Swaps in a minibinder against a CENP-V/GFA domain-containing protein

The target was a CENP-V/GFA domain-containing protein from Agaricales, possibly a single domain of it.

Target sequence: MKSITALACIYHTIKGSPNPTHPHPSKSSPRHPMPHTGSCLCGLTAIELSTTEISQVLCHCVDCRRTSGSAFSGNILVPKKDVRITGPTKEYTSRALSGNMVTRVFCGTCGSAIAHRNEQLFGDTQVVLQTGNLEGFGNVPVGVEIFVKDRWASLPAVDGAVQVEGMLEF

Starting binder sequence: QFQKYISFLEMMIKAAEDPEFKSFLEEQLEEVKKGEKSPEKSFREIKKALPEKNYPGLSALMNLFRNAQ

Co-folded model of the target and the binder:
Amino acid sequence: MKSITALACIYHTIKGSPNPTHPHPSKSSPRHPMPHTGSCLCGLTAIELSTTEISQVLCHCVDCRRTSGSAFSGNILVPKKDVRITGPTKEYTSRALSGNMVTRVFCGTCGSAIAHRNEQLFGDTQVVLQTGNLEGFGNVPVGVEIFVKDRWASLPAVDGAVQVEGMLEF
Amino acid sequence: QFQKYISFLEMMIKAAEDPEFKSFLEEQLEEVKKGEKSPEKSFREIKKALPEKNYPGLSALMNLFRNAQ
């Protein structure tokens, strides 16, 4: 009973000759207009981000803990024009303790938190992405922590990050 | 725009740990408040003076401010 076909470790051979009179695929072409990609848990909501120099913000406020199901949320603030979100999203709007209306975007299929916007704080040209969905963000430094007054006592401050008691006010 | 830049500088000053750089930022704030320097010129001068390896948090604040504009 050899139901495991482990003998077939298939590797593919790429066959083809470069066009002798035309340039090969070239590094001089733009490689990727979107340096970061991500998705929700189920894969149906996709995120593309073209911003190239970013650092992330951790938010320790109660709303971020509840919406992430975690001690904090990971965030980046980016222009809407640099972001594409596709797939079955839904929105929820609530009033934060600041009085601002926050609209949170999540995957309607799996519930993954995707993004939020706060027009009173950031205007209507900006969006916040939840960085837990973004590929490779384990290598992106945490530059700022906000609402550190609400940080869980067992968690240390991130070394080198700016510590802000409440919200950024600019 | 002016008041937002003042708030940004005040946050940079609070976050700066190096006394020499903190004093530089305080001079920038005073010059901008007095109208002796535009916010745009002040931002460029701070960007040039900021040592990248020593101030990752301050660099993050500058990027956040730029992106929020």

All structures and binding effects here are model predictions, and experiments might show something different.

1. The first variant combined P56F and A60P in the binder's fourth helix. Pro56 had only grazed the target's Gly160, while Ala60 rested against the target's Gly143. Predicted affinity was lower, and the starting design was kept. The variant could not be placed on the target with confidence. Proline lacks the backbone NH that a helical hydrogen bond needs, so it may have distorted the helix at position 60, although the bulky phenylalanine could also have contributed.

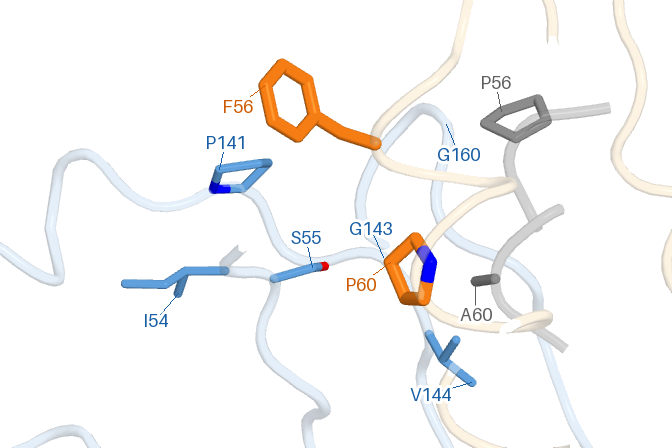
A60P and P56F near the target's Ser55, Pro141, Gly143 and Gly160, with old side chains in gray, new ones in orange and target residues in blue. Throughout, dashed lines are the polar contacts of just the one model drawn; only those that persist from model to model count as bonds in the text.

2. Four swaps came together: S7A, A60Y, L61Y and A68K. The binder's Leu61 had sat against the target's Val144, Val162 and Phe170, and Ala60 against Gly143. Ser7 had brushed the target's Glu169, and Ala68 its Leu77 and Gln126. This variant ranked far lower and was dropped. No reliable binding arrangement emerged. Two adjacent tyrosines may have crowded a surface that had accommodated alanine and leucine, but no one swap could be singled out.

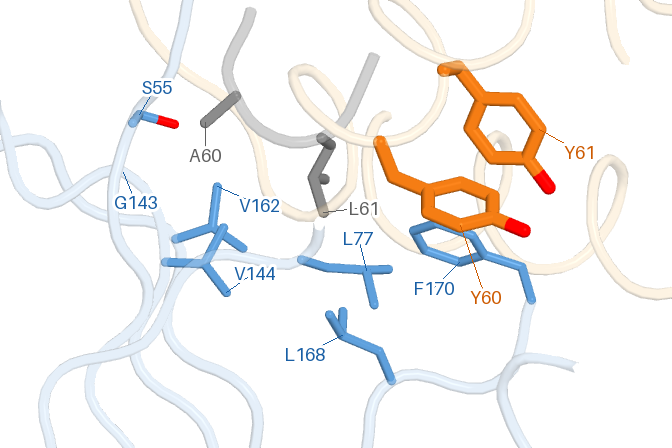
A60Y and L61Y, laid onto the earlier design's pose, near the target's Gly143, Val144, Val162 and Phe170.

3. L61E alone replaced the binder leucine that lay against the target's Val144, Val162 and Phe170. The result was a large predicted loss, with no dependable placement on the target, and the starting design stayed. Burying a carboxylate among hydrophobic side chains strips away its water without supplying a partner, which probably explained the loss.

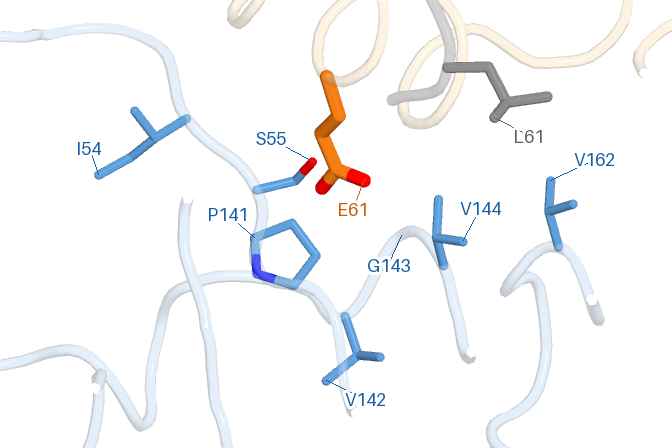
L61E, laid onto the earlier design's pose, near the target's Gly143, Val144 and Val162.

4. N67L changed an asparagine near the binder's C-terminus that had made a backbone hydrogen bond with the target's Gln126. The modelled interface improved, and this variant became the best design so far. Leu67 nestled against the target's Leu77, Pro79 and Gln126. Elsewhere, the binder's Lys4 reached the target's Phe170, while Ala15 lost touch with Val162. Covering the nonpolar leucine and proline was apparently worth more than the original hydrogen bond.

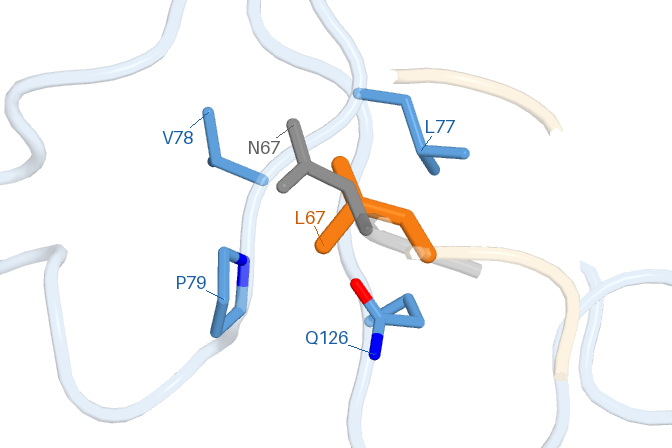
N67L beside the target's Leu77, Val78, Pro79 and Gln126.

5. G57T was paired with R66E. The binder's Gly57 had lain just within reach of the target's Gly143, Gly160 and Val162, and Arg66 had formed a salt bridge with the target's Glu53. The variant was predicted to bind much more weakly and was set aside. Its position on the target was uncertain. Threonine may have needed room that was unavailable where the two backbones approached, and glutamate would have faced a like charge, but this variant could not separate those effects.

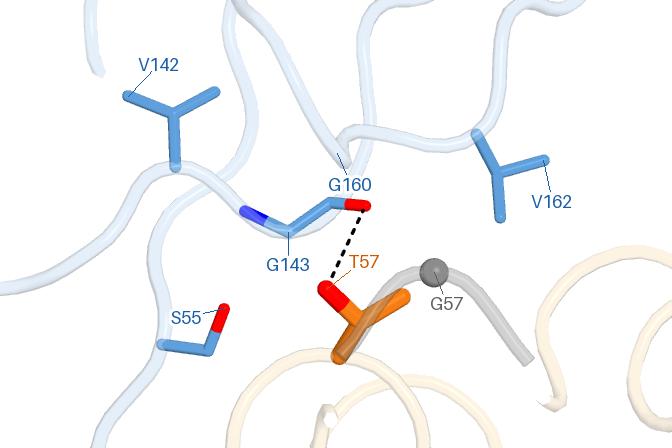
G57T near the target's Gly143, Gly160 and Val162.

6. The next swaps were M11Y, in the binder's first helix, and A68M, in its fourth. Met11 had leaned on the target's Leu168 and Phe170, whereas Ala68 had no lasting contact. Together they brought a predicted gain, and both were carried forward. Tyr11 kept the methionine's partners and added the target's Val164. Met68 extended to the target's Leu77, Leu121, Phe122 and Phe170, although the binder's Leu64 lost its contact with Phe170. Both larger side chains seemed to cover hydrophobic surface that had been left open, and either or both could have produced the gain.

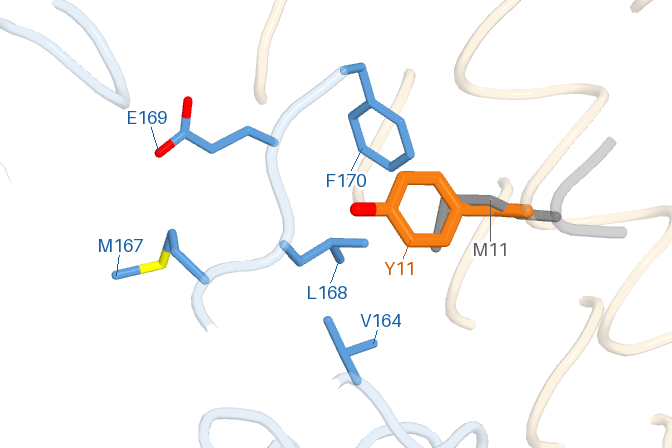
M11Y beside the target's Val164, Leu168, Glu169 and Phe170.

7. L61I was combined with R66E. The binder's Leu61 now touched the target's Val162 and Leu168, and Arg66 still paired with Glu53. Predicted affinity was essentially unchanged, so neither swap was kept. Ile61 met the target's Phe170 instead, and Glu66 had no stable partner. The binder's Lys14 gained contact with Val162, Leu64 traded Val57 for Phe170, and Asn63 lost a hydrogen bond to the target's Ser55. Unless the swaps offset each other, a similar hydrophobic residue was acceptable at 61 and the salt bridge was dispensable. That made G57T the likelier cause of the loss in variant 5.

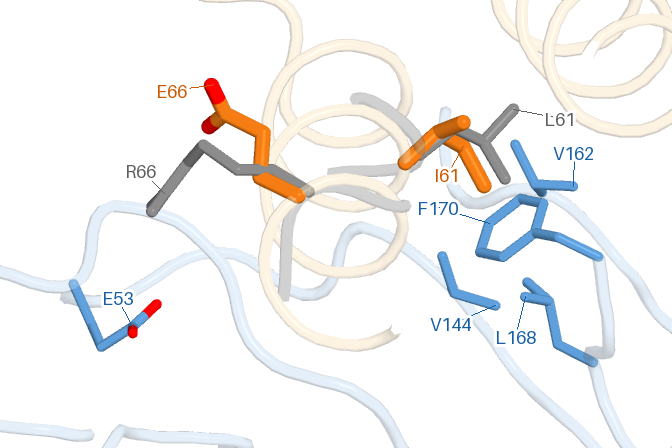
L61I and R66E with the target's Glu53, Val162, Leu168 and Phe170.

8. This variant carried S7N, K22R, K41R and P56V. The binder's Ser7 had rested on the target's Phe170, and Pro56 had skimmed Pro141 and Gly143. Neither lysine had engaged the target consistently. The variant ranked higher and, with all four swaps, became the best design so far. Val56 made firmer contact with the target's Pro141, Asn7 stayed on Phe170, and neither arginine found a steady partner. The binder's Tyr11 gained a hydrogen bond to the backbone of the target's Glu169 and Ala15 returned to Val162, while the bond from Asn63 to Ser55 disappeared. A closer fit at 56 and better seating of the first helix were plausible contributors, though no swap was isolated.

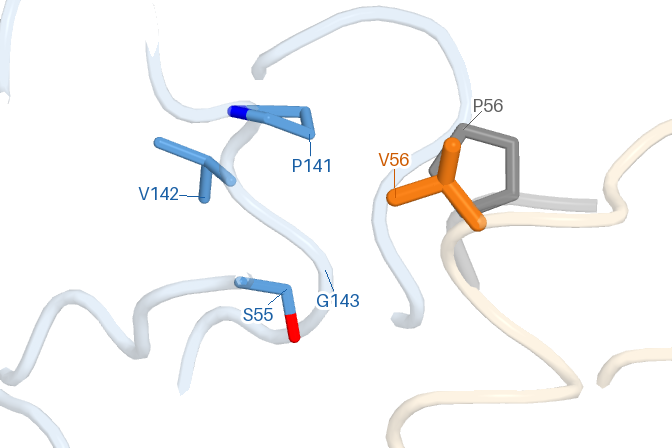
P56V near the target's Pro141, Val142 and Gly143.

9. E17K altered a binder loop residue with no regular target contact, and F65Y altered a ring lying against the target's Phe170. The ranking hardly moved, and the swaps were not adopted. Lys17 likewise stayed clear of the target, and Tyr65 preserved the contact with Phe170, as might be expected when an aromatic ring is retained.

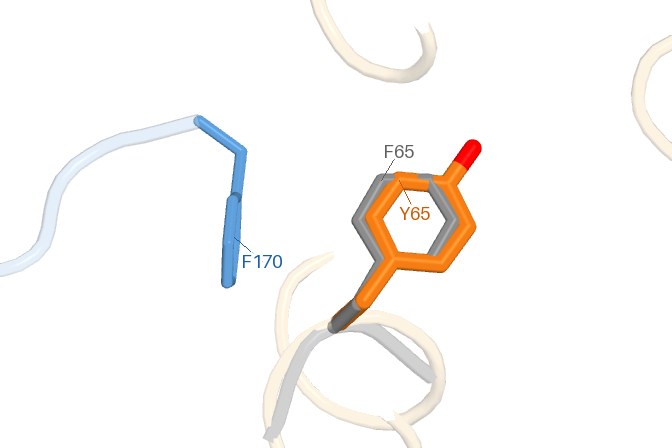
F65Y beside the target's Phe170, with the old binder laid onto the new pose.

10. F8L and G57D were introduced together. The binder's Phe8 had pressed against the target's Phe170, and Gly57 had made only glancing contact with Gly143, Gly160 and Val162. The modelled interface deteriorated sharply, and the variant was discarded. Both new residues kept their predecessors' neighbours, but the binder shifted. Its Ala15, Leu64 and Met68 parted from the target's Val162, Val57 and Leu77, respectively. A charged side chain in the space left by glycine may have displaced the helix, although this pair alone did not exclude a cost from F8L.

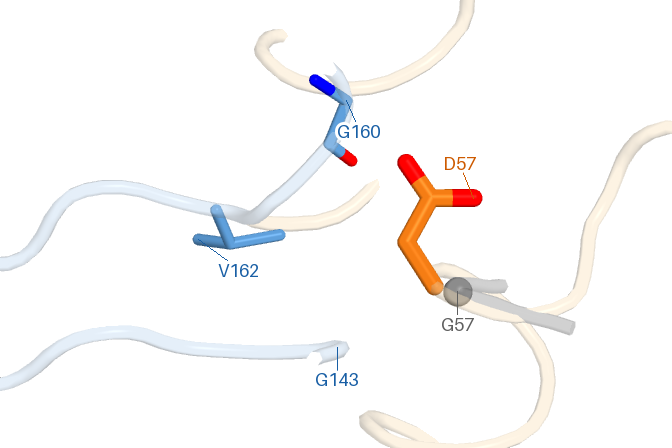
G57D near the target's Gly143, Gly160 and Val162, with the old binder laid onto the new pose.

11. The swaps here were Y11I, V56H, A60E and L67M. The binder's Tyr11 had touched the target's Val164, Leu168 and Phe170 and bonded to the Glu169 backbone. Val56 had met Pro141, Ala60 had met Gly143, and Leu67 had covered Leu77, Pro79 and Gln126. Predicted affinity was far lower, and none was retained. Ile11 lost both Val164 and the hydrogen bond, and the binder's Met68 left Leu77. His56 stayed on Pro141, however, and other contacts grew. Glu60 hydrogen-bonded to the target's Ser55 and lay against Val57 and Val144, Met67 added Val78, and Leu61 reached Val144. Losing the tyrosine or partly burying the glutamate may have outweighed these additions.

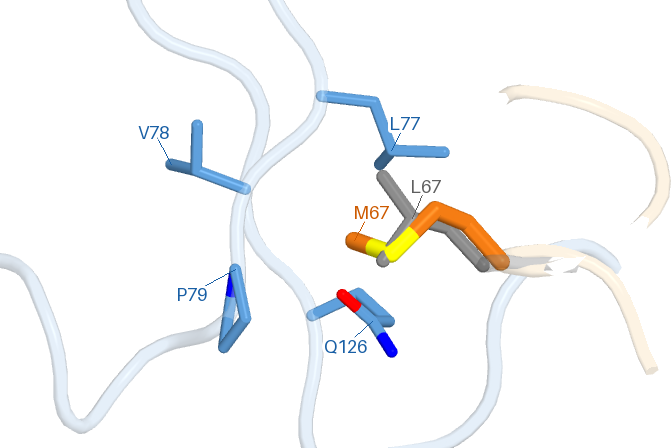
L67M beside the target's Leu77, Val78, Pro79 and Gln126.

12. Y11M restored the binder's original methionine, and G57Y accompanied it. Tyr11 had engaged the target's Val164 and the stretch from Leu168 to Phe170, while Gly57 had lightly touched Gly143, Gly160 and Val162. A large predicted loss followed, leaving the best design so far in place. The variant had no trustworthy bound position. Since methionine had been compatible with the interface earlier, suspicion fell mainly on the large ring replacing glycine.

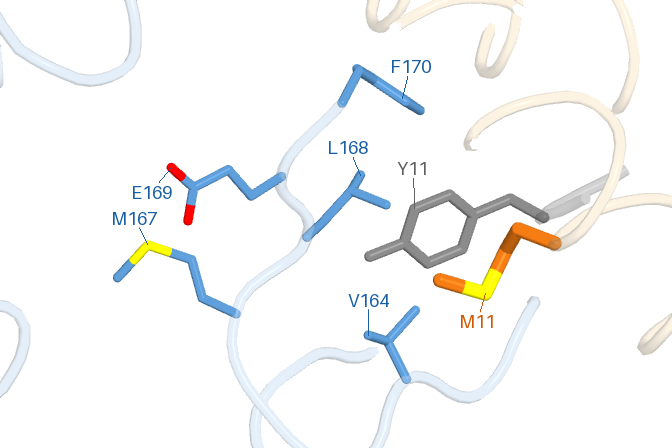
Y11M, laid onto the earlier design's pose, near the target's Val164, Leu168, Glu169 and Phe170.

13. F8L was tested alone, at the binder position that rested on the target's Phe170. The variant was predicted to bind about as tightly as before, and Phe8 was kept. Leu8 maintained the contact, suggesting that a hydrophobic side chain sufficed without being aromatic. This pointed to G57D as the main source of the loss in variant 10.

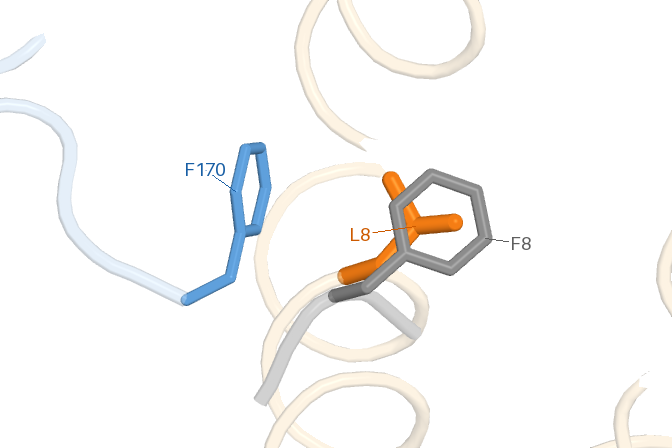
F8L beside the target's Phe170.

14. Y11R, A60K, L64M and F65R were made at once. The binder's Tyr11 had contacted the target's Val164, Leu168, Glu169 and Phe170, and Ala60 its Gly143. Leu64 had sat among the target's Val57, Leu77, Leu168 and Phe170, with Phe65 also against Phe170. The variant ranked much lower and was abandoned, with no credible complex predicted. Placing three positive charges on a largely hydrophobic face was a likely cause, though the separate effects were unknown.

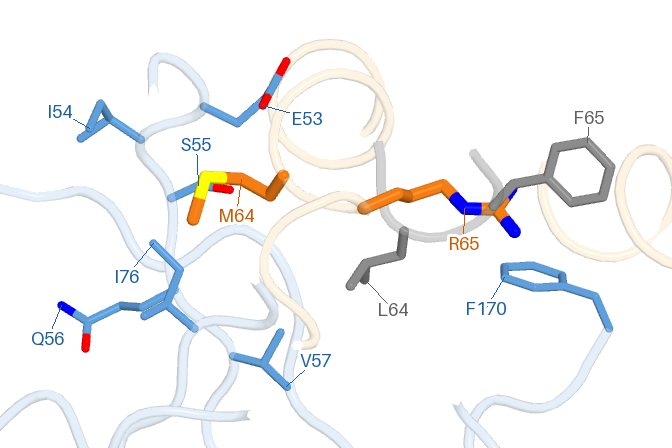
L64M and F65R, laid onto the earlier design's pose, near the target's Ser55, Val57 and Phe170.

15. L64N changed only the binder leucine surrounded by the target's Val57, Leu77, Leu168 and Phe170. Predicted affinity fell, so the leucine stayed. Asn64 held on to Leu168 alone, and a new hydrogen bond from the binder's Asn63 to the target's Glu53 did not make up the difference. The polar amide was probably a poor filling for this hydrophobic site.

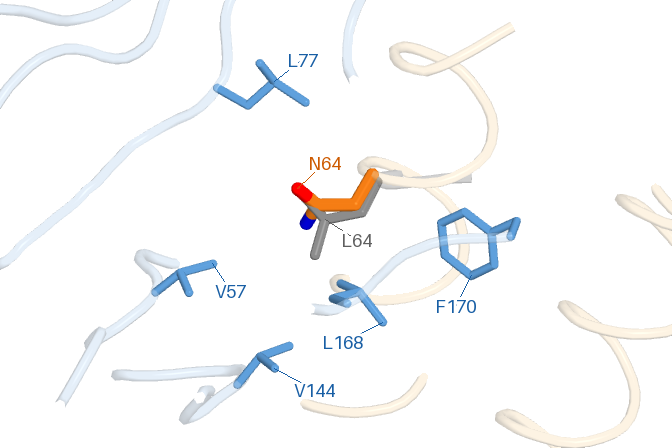
L64N among the target's Val57, Leu77, Leu168 and Phe170.

16. A60L was coupled with L67R. The binder's Ala60 had faced the target's Gly143, and Leu67 had lain over Leu77, Pro79 and Gln126. This variant was predicted to bind more weakly and was not taken forward. Leu60 added the target's Val144. Arg67 kept the leucine's partners while forming a salt bridge with Glu53 and a hydrogen bond to the Leu77 backbone. However, the binder's Leu64 lost Val57 and Met68 lost Leu77. The larger side chains may have gained their own contacts by unseating their hydrophobic neighbours.

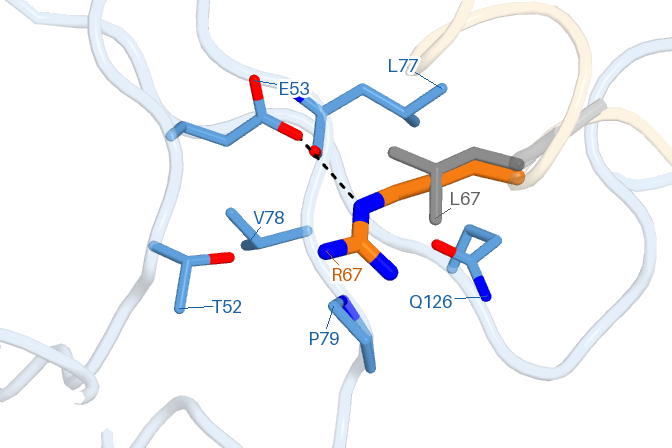
L67R beside the target's Glu53, Leu77, Pro79 and Gln126.

17. F65R and R66N changed adjacent binder residues, which had respectively touched the target's Phe170 and paired with its Glu53. The modelled interface deteriorated, and both swaps were dropped. Arg65 still lay against Phe170, but Asn66 had no persistent contact. The binder's Asn7 left Phe170 and took over the hydrogen bond to the Glu169 backbone from Tyr11. Its Leu61 moved from Leu168 to Phe170, and its Tyr55 met the target's Ile54. Because variant 7 had tolerated losing the salt bridge, the charge at 65 seemed the more probable cause.

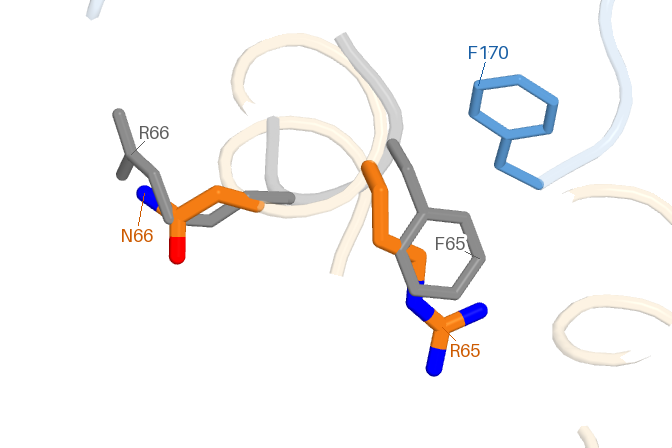
F65R and R66N with the target's Phe170, the old binder laid onto the new pose.

18. N7F and A15L enlarged two residues of the binder's first helix. Asn7 had rested on the target's Phe170, and Ala15 on Val162. The pair produced a steep predicted loss and was not kept. Leu15 remained on Val162, but Phe7 scarcely reached Phe170. The binder's Tyr11 lost Val164 and its hydrogen bond to Glu169, and Met68 lost Leu77. Extra bulk on one or both sides of the tyrosine may have prevented the helix from lying close to the target.

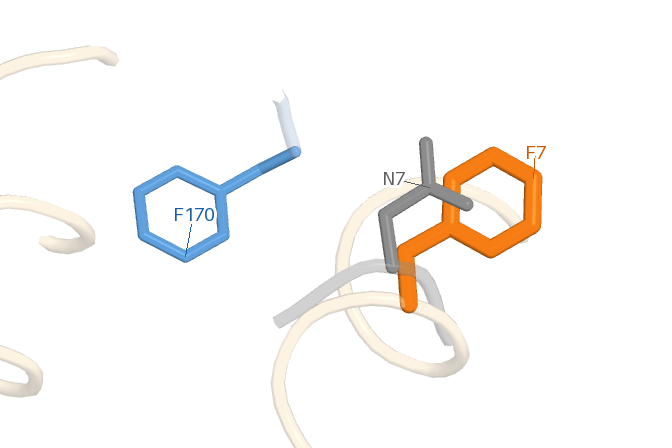
N7F near the target's Phe170.

19. F65Y was tried by itself, adding a hydroxyl to the binder ring that met the target's Phe170. Predicted affinity stayed about level, and Phe65 was retained. Tyr65 made the same contact, and the hydroxyl appeared to bring neither benefit nor cost, in agreement with variant 9.

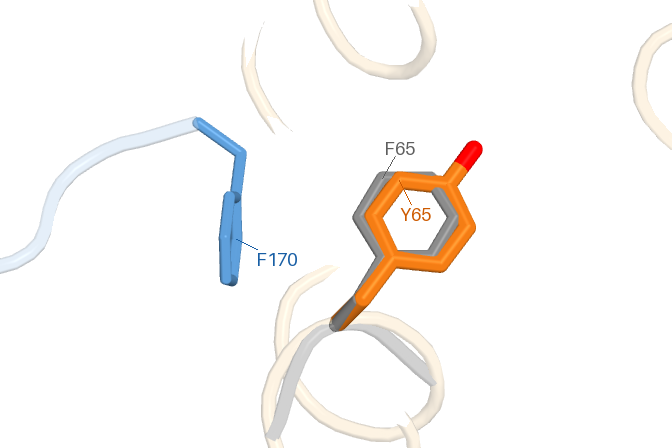
F65Y next to the target's Phe170, with the old binder laid onto the new pose.

The best design overall was variant 8, which carried S7N, M11Y, K22R, K41R, P56V, N67L and A68M. It ranked far higher than the starting design, and its interface was predicted with confidence.

Final binder sequence: QFQKYINFLEYMIKAAEDPEFRSFLEEQLEEVKKGEKSPERSFREIKKALPEKNYVGLSALMNLFRLMQ

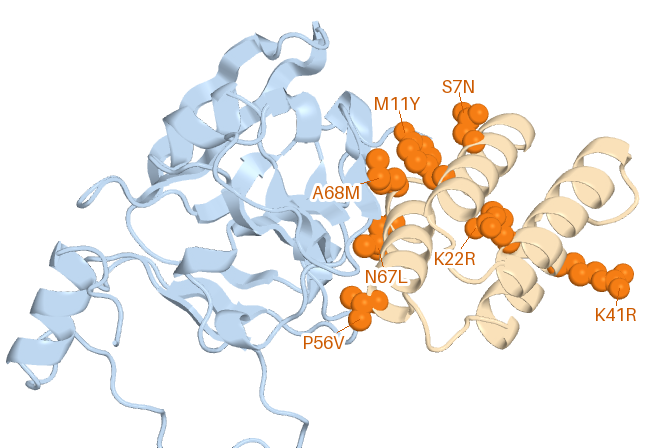
The whole final complex, with the target in pale blue, the binder in pale orange and side chains that differ from the start as orange spheres.

For this target, the predictions favored a mostly hydrophobic face built from the binder's first and fourth helices. Its centre was the target's Phe170, surrounded by the binder's Lys4, Asn7, Phe8, Tyr11, Leu64, Phe65 and Met68. Positions 61 and 64 called for aliphatic side chains, with leucine at both and isoleucine apparently acceptable at 61. Position 8 took phenylalanine or leucine, and position 65 phenylalanine or tyrosine. Leucine at 67, covering the target's Leu77 and Pro79, gave the only predicted gain traceable to a single swap. Gains from combined swaps also supported tyrosine at 11, reaching Val164 and the Glu169 backbone, methionine at 68, reaching Leu121 and Phe122, and valine at 56, against Pro141.

The predictions also favored keeping the binder small where it approached the target's Gly143, Gly160 and Val162, with glycine at 57 and probably alanine at 60 and 15. Every variant that changed these residues ranked lower, although each also carried other swaps. The clearest things to avoid were a negative charge at 61, a polar amide at 64 and a side chain at 57, followed less certainly by a charge at 65 and added bulk at 7. The salt bridge from the binder's Arg66 to the target's Glu53 appeared optional, and new polar contacts did not rescue variants that had lost hydrophobic ones.